# Minibinder variants against a Synechococcus DnaJ-like protein

The target was a DnaJ-like heat shock protein from an unclassified Synechococcus.

Target sequence: MYAPIDRMIGEVINPFPAQFKALSADPYDDELMEAFCSYLETSSRKMERVKTLFQSLPTPASARGFGLSVYHCLSEVEDALAELERYTMGYVDNYLHDGREMLREAKQRRKRLQDERRRLDIL

Starting binder sequence: MSQAEKNFIKAYKAYLKALDRLVEAFEEVGGDLERLFRTEAYKRYIETSNMLSHAYAMYLEDRARRRRLGL

The predicted pose of the binder on its target:
């Protein structure tokens, strides 16, 4: 994982456990839900900006596989944010569940990419 | 490990470092791609990308030679 992108992904992913706990305790708190919606929008714009950078860069063939894996991780985070946004529109529990599962999958890919970068650095 | 492989790994590490710096520069310019492409970080990214492409070509050539020789 590229270090500054890993930091950006962490900034998006890491606050979610506390947010989910708060929403479970009071799912009808309008201020809490509004803050959550604002967080989703801001996070989606951040992920889109990084993806735009990768689409705009010439990438050498030998680095394409690792770069595509990073791009896929960003897309998994974006997909999770989109699913959670659907939850905010109708309080359908399936969207919340699916969004949380997508975040879990993104966290697993992030971990694999962190480990891959670490292995490359020690060669 | 062959010298060609050692050279490729070295070039790849330099490329990854240059890309890390490029993403940092992207944040510093507020996501402005036109400004990013004028930075020293972008010039270094392109330089390391070209060096990596060359080292990779040499690595592939060495690998093909070794396969022909049964090594």
């Amino acid at each position: 994982m590229y270090a500054p992108i890993d930091r950006m992904i962490g900034e998006v992913i890491n606050p979610f456990p506390a947010q989910f706990k708060a929403l479970s305790a009071d799912p009808y708190d309008d201020e809490l839900m509004e803050a959550f919606c604002s967080y989703l929008e801001t996070s989606s714009r951040k992920m889109e900006r990084v993806k735009t950078l990768f689409q705009s860069l010439p990438t050498p063939a030998s680095a394409r596989g690792f770069g595509l894996s990073v791009y896929h991780c960003l897309s998994e985070v974006e997909d999770a944010l989109a699913e959670l946004e659907r939850y905010t529109m109708g309080y359908v529990d399936n969207y919340l569940h699916d969004g949380r599962e997508m975040l879990r999958e993104a966290k697993q890919r992030r971990k694999r990419l962190q480990d891959e970068r670490r292995r490359l650095d020690i060669l | 490990m062959s010298q060609a492989e050692k050279n490729f790994i070295k070039a790849y590490k330099a490329y990854l470092k240059a890309l890390d710096r490029l993403v940092e520069a992207f944040e510093e310019v507020g996501g402005d791609l036109e400004r990013l492409f004028r930075t020293e970080a972008y010039k270094r990214y392109i330089e390391t990308s070209n060096m990596l492409s060359h080292a990779y070509a040499m690595y592939l050539e060495d690998r093909a030679r070794r396969r022909r020789l049964g090594l």

All structures and binding outcomes below were computed by a predictive model, not measured.

1. F37L/Y56L was predicted to weaken binding greatly relative to the starting design, which remained the template, the best design so far. In binder helix 2, F37 had grazed target S56, whereas leucine found no steady partner. In helix 3, L56 still packed on target S62 as tyrosine had, and binder L52 joined it. These modest changes did not explain so large a loss.

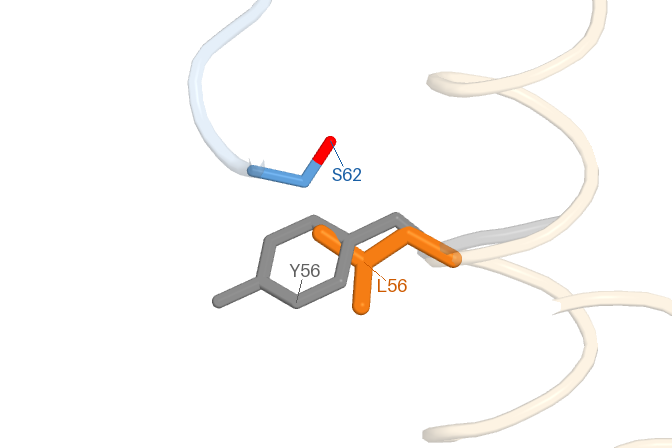
Y56L beside target S62, with the old side chain gray, the new one orange and target residues blue. The close-ups each come from a single predicted structure, whose polar contacts are dashed; the description keeps to bonds found in a majority of the models.

2. With V23T/S53V, the modelled interface deteriorated, and neither edit was kept. In helix 1, T23 retained valine's contacts with target P4 and I5 and also reached L53. In helix 3, position 53 only brushed target P60, before and after. Placing a hydroxyl among nonpolar side chains may have made V23T costly, although its effect was not isolated.

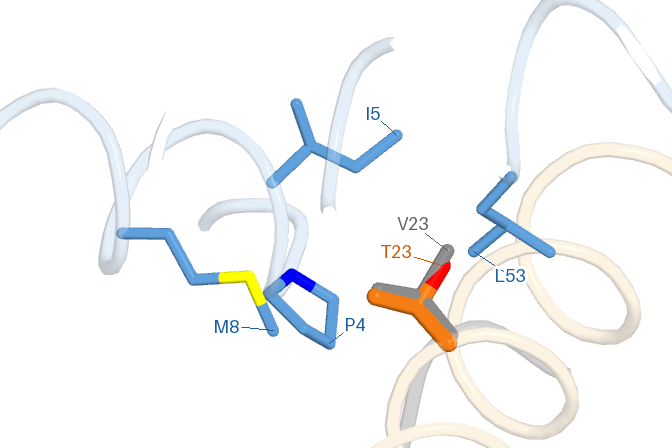
V23T with target P4, I5, M8 and L53.

3. L52N/Y56S left predicted binding essentially unchanged, and the template stayed. Within helix 3, asparagine replaced the faint contacts of L52 with target P60, S62 and A63 by a hydrogen bond to S62. Serine at 56 largely gave up tyrosine's packing on that same residue. The new polar contact may have offset the lost packing.

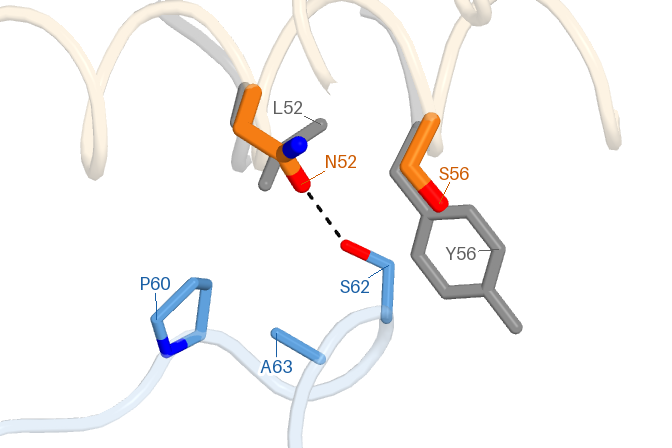
L52N/Y56S with target P60, S62 and A63.

4. E27Q/L52F was predicted to weaken binding and was set aside. Neutralizing E27 in helix 1 removed its salt bridge to target R7 and its packing on M8, leaving a light touch on P4. F52 packed on target S62 and A63, but binder F8 and Y12 lost their respective contacts with them. Both the missing charge and crowding by the new ring were plausible costs.

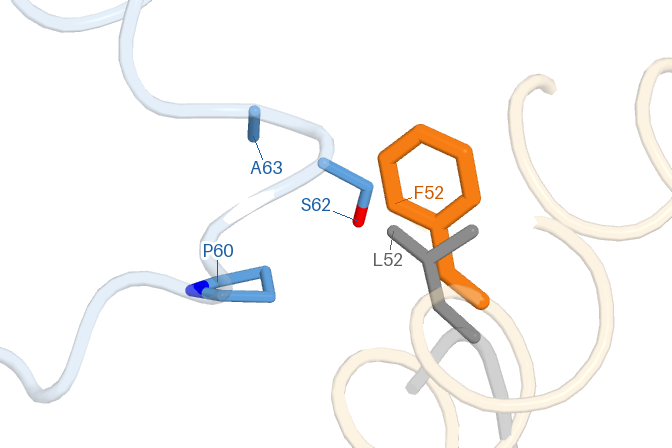
L52F with target P60, S62 and A63.

5. For D20K/Y56L, the modelled interface deteriorated sharply, with no reliable placement of the binder, and the template stood. In helix 1, D20 had packed on target P4, hydrogen-bonded to the A3 backbone and formed a salt bridge with R117. Lysine there would probably repel the arginine. However, Y56L had also accompanied a large loss in variant 1, so the charge reversal could not take all the blame.

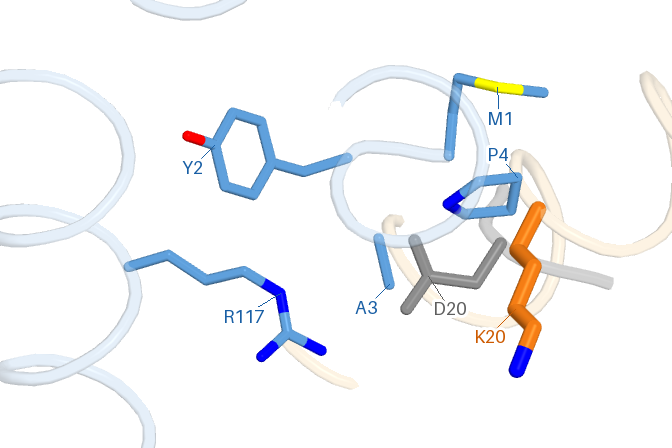
D20K with target M1, Y2, A3, P4 and R117.

6. F26Y/S49P weakened predicted binding and was not retained. Y26, in helix 1, preserved phenylalanine's packing on target R49 and L53 and added a hydrogen bond to the R49 backbone. P49 still met target P60, but binder Y45 lost its packing on P58. Proline lacks the amide hydrogen used in helical hydrogen bonding and may have distorted helix 3.

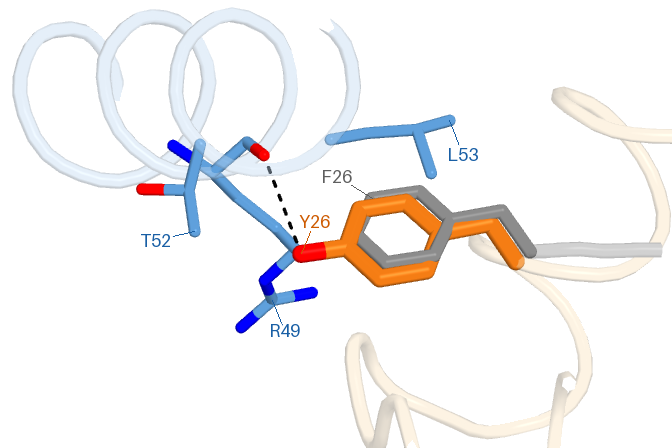
F26Y with target R49, T52 and L53.

7. F37L/S49A was predicted to strengthen binding and became the template. L37 again lacked a steady contact, while A49 packed on target P60 as serine had. Alanine favors helices and presents a nonpolar methyl to the proline ring, which may have helped, though neither edit was tested alone. Helix 1 also adjusted: binder L19, D20 and V23 gained packing on target F54, A3 and M8, respectively. Binder L16 and L19 left target Y2, and K13 lost its hydrogen bond to the D121 backbone.

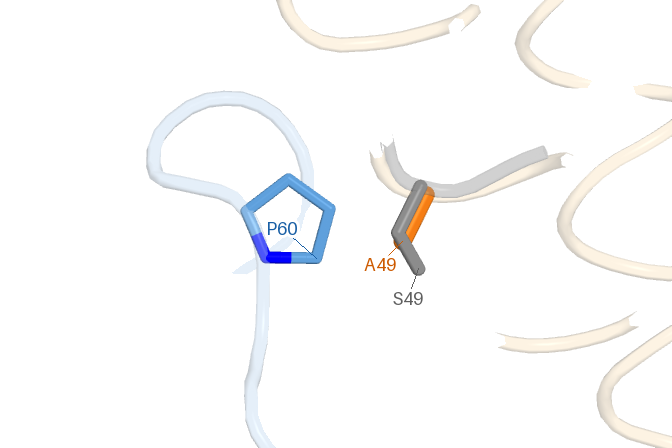
S49A beside target P60.

8. L22R/F26V caused a steep fall in predicted binding and was discarded. No dependable pose emerged. In the template's helix 1, L22 had packed on target L57, and F26 on target R49 and L53. Putting a charge against one leucine while shortening the side chain that covered another probably undermined this hydrophobic patch.

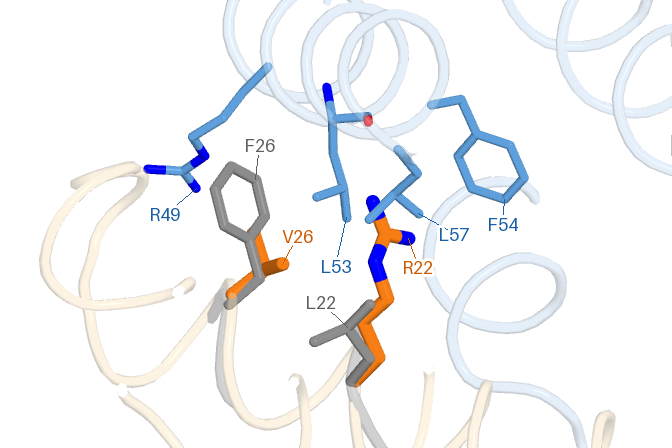
L22R/F26V laid onto the template's pose, with target R49, L53, F54 and L57.

9. The modelled interface deteriorated greatly with Y12E/L33Y, so the template was kept. The binder adopted a different pose. In helix 1, Y12 had packed on target A63 and L120, whereas E12 hydrogen-bonded to S38 and T42. In helix 2, position 33 moved from target L53 to M1 and P4. A carboxylate was probably a poor substitute for the ring on its original nonpolar site, and the new contacts evidently did not compensate.

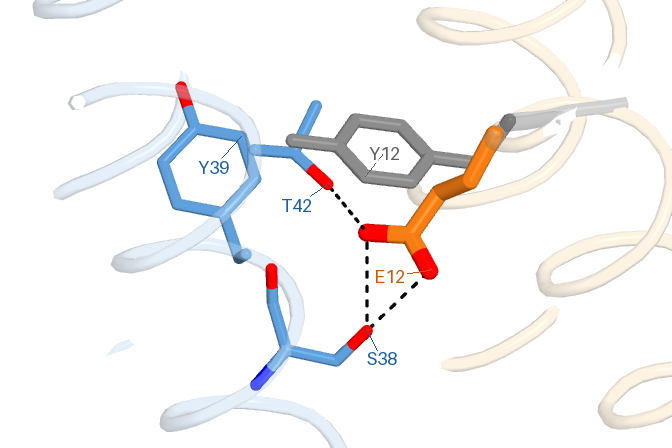
Y12E with target S38, Y39 and T42, the old binder laid onto the new pose.

10. L16M/L19V was predicted to strengthen binding, and both helix 1 edits entered the template. M16 kept leucine's contacts with target F66 and R117 and added Y2 and L120. V19 held target F54 and also met Y2. Nearby, binder K13 gained packing on target L123, D20 a hydrogen bond to the A3 backbone, and V23 packing on F54, although V23 and E27 left M8. Flexible methionine and compact valine may together have fitted this largely hydrophobic surface more closely.

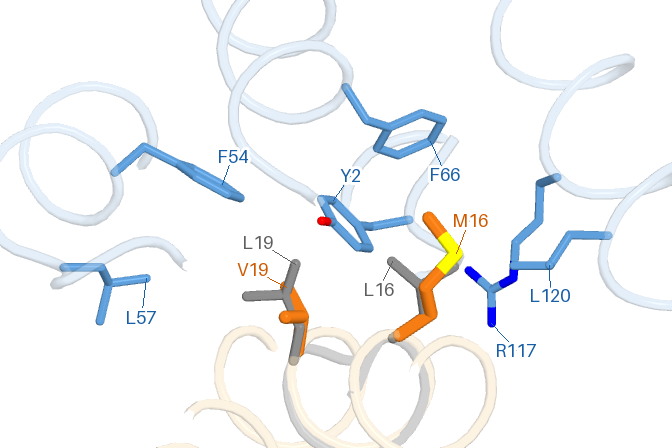
L16M/L19V with target Y2, F54, L57, F66, R117 and L120.

11. Predicted binding weakened severely with K13E/F26Y, which was dropped. The binder could not be placed with confidence. K13, in helix 1, had packed on target L120, D121 and L123 and hydrogen-bonded to the L123 backbone. Glutamate could not donate that bond and would bring negative charge close to D121. Since F26Y had allowed a bound pose in variant 6, K13E was the likelier cause, though both edits may have contributed.

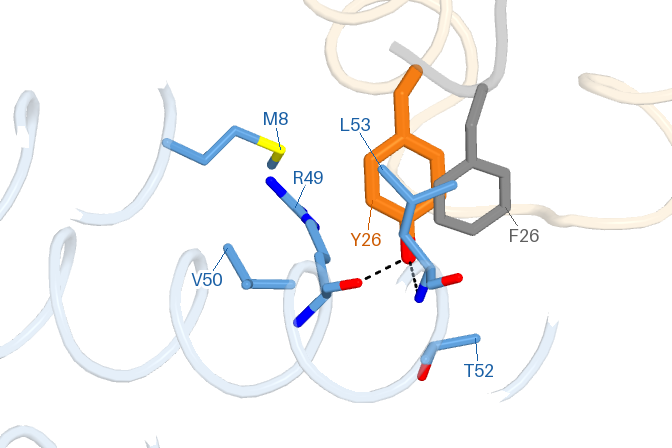
F26Y with target M8, R49, V50, T52 and L53.

12. G31P/I46M made the modelled interface much worse and was not adopted. Position 31, in a binder loop, barely met target R49 as either residue. In helix 3, M46 packed on target P58, which isoleucine had only skimmed. Binder E27 regained target M8 and the G30 backbone hydrogen-bonded to R49, while K13 lost packing on L123. The contacts did not account for the outcome; proline may have strained a loop that needed glycine's flexibility.

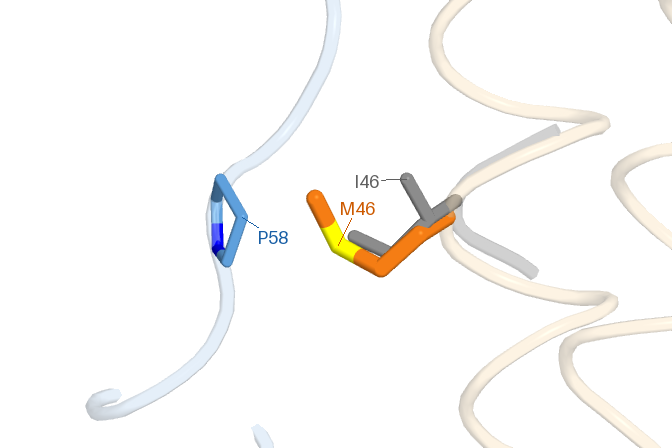
I46M beside target P58.

13. Y15H/D20E was predicted to weaken binding substantially, and the template remained. The pose shifted. In helix 1, the smaller H15 kept target P60 but lost A63. E20 still packed on target A3 and P4 but lost Y2, the backbone hydrogen bond and the R117 salt bridge. Binder K13 and V23 also lost packing on target L123 and F54, respectively. Conserving the charge at 20 was thus not enough to preserve its interactions in this pairing.

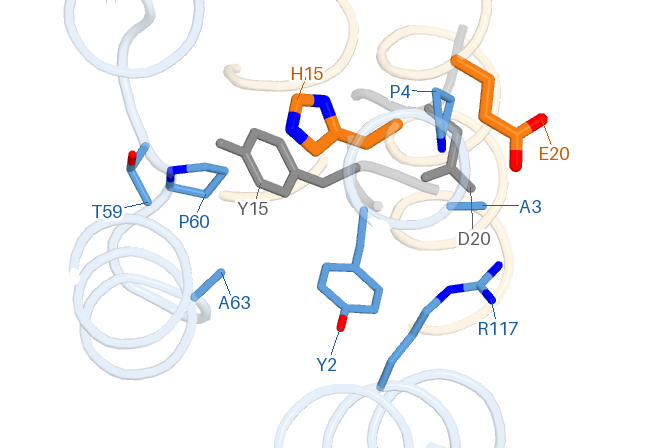
Y15H/D20E with target Y2, A3, P4, T59, P60, A63 and R117.

14. D20E/L52F also brought a large decline in predicted binding and was rejected. This time E20 retained all of aspartate's contacts, including the salt bridge to target R117. F52 moved from target P60 to S62 and A63, and binder F8 and Y12 lost those partners, as in variant 4. Binder V23 left target F54, while L33 gained S56. The repeated displacement suggested that phenylalanine crowded its neighbors, without excluding a cost from the longer acid.

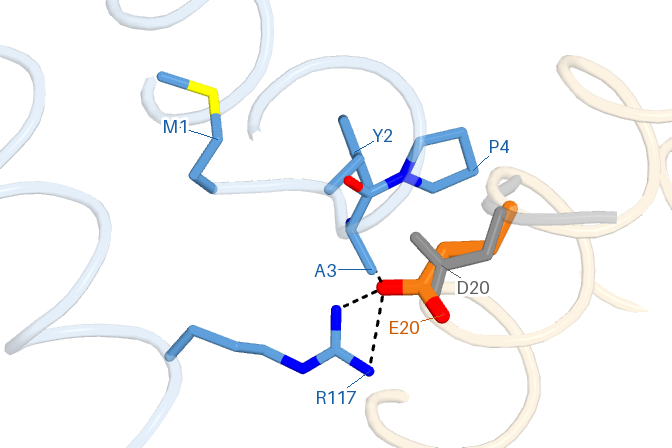
D20E with target M1, Y2, A3, P4 and R117.

15. With M16P/A49I, the modelled interface deteriorated, and the template was unchanged. P16 kept target Y2, R117 and L120 but no longer reached F66. I49 added target P58 to its contact with P60, while binder K13 and V23 lost packing on target D121 and F54, respectively. Proline may have disturbed helix 1, and branched isoleucine may have suited helix 3 less well than alanine.

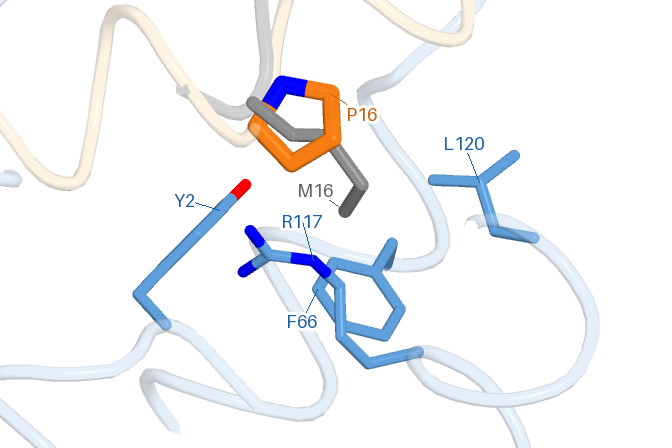
M16P with target Y2, F66, R117 and L120.

16. Y15V/D20Y was predicted to weaken binding drastically and was not carried forward. The model found no credible pose. Valine probably could not span target P60 and A63 as Y15 had. Tyrosine at 20 removed the charge that paired with target R117 and introduced a bulky ring where aspartate had fitted against Y2, A3 and P4.

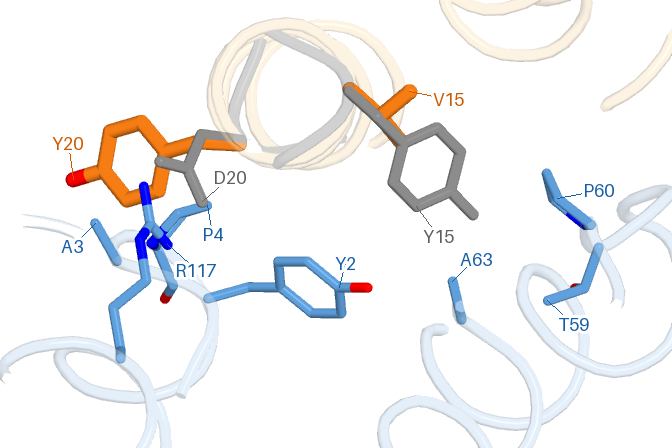
Y15V/D20Y laid onto the template's pose, with target Y2, A3, P4, T59, P60, A63 and R117.

17. E24I/F26L markedly worsened the modelled interface, leaving the template in place. Both helix 1 positions kept their partners: I24 packed on target P4, and L26 on R49 and L53. Binder L22 gained target L53, but farther along the helix K13 lost packing on L120 and L123, and M16 on L120. Changes at one end of the helix may have loosened the other end's fit.

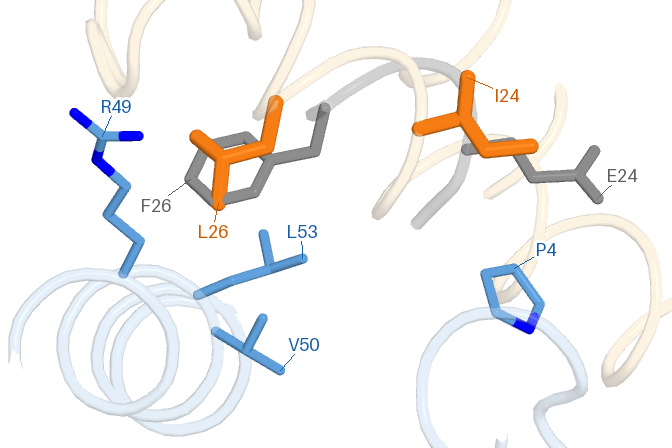
E24I/F26L with target P4, R49, V50 and L53.

The best design was variant 10, which carried L16M/L19V/F37L/S49A. It had a confidently modelled interface and was predicted to bind far more strongly than the starting design.

Final binder sequence: MSQAEKNFIKAYKAYMKAVDRLVEAFEEVGGDLERLLRTEAYKRYIETANMLSHAYAMYLEDRARRRRLGL

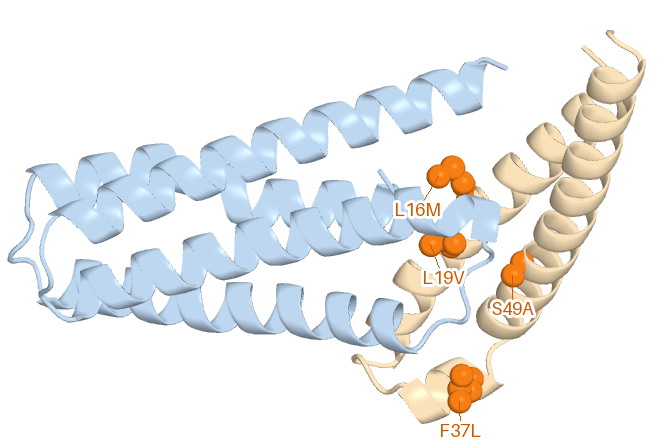
The final complex, with the target pale blue, the binder pale orange and side chains that differ from the start as orange spheres.

Because edits came in pairs, individual preferences remained inferences. The predictions favored a binder whose helix 1 carried most of the interface through nonpolar side chains. M16 bridged target Y2, F66, R117 and L120, while V19 and V23 covered Y2, P4, I5 and F54, and L22 lay on L57. Aromatic rings suited binder positions 12, 15 and 26, facing target A63/L120, P60/A63 and R49/L53, respectively.

The favored charges complemented the target's: binder D20 against R117, E27 against R7, and K13 beside D121 and the L123 backbone. In helix 3, Y45 packed on target L57 and P58 and hydrogen-bonded to the P58 backbone, while a small alanine at 49 met P60. Binder positions 52 and 56 tolerated a polar pair near target S62.

The predictions disfavored variants with charge reversal at binder positions 13 or 20, any tested replacement of D20 or F26, charges at 12 or 22, phenylalanine at 52, leucine at 56, or proline at 16, 31 or 49. Added contacts did not reliably help, particularly when established ones were lost elsewhere.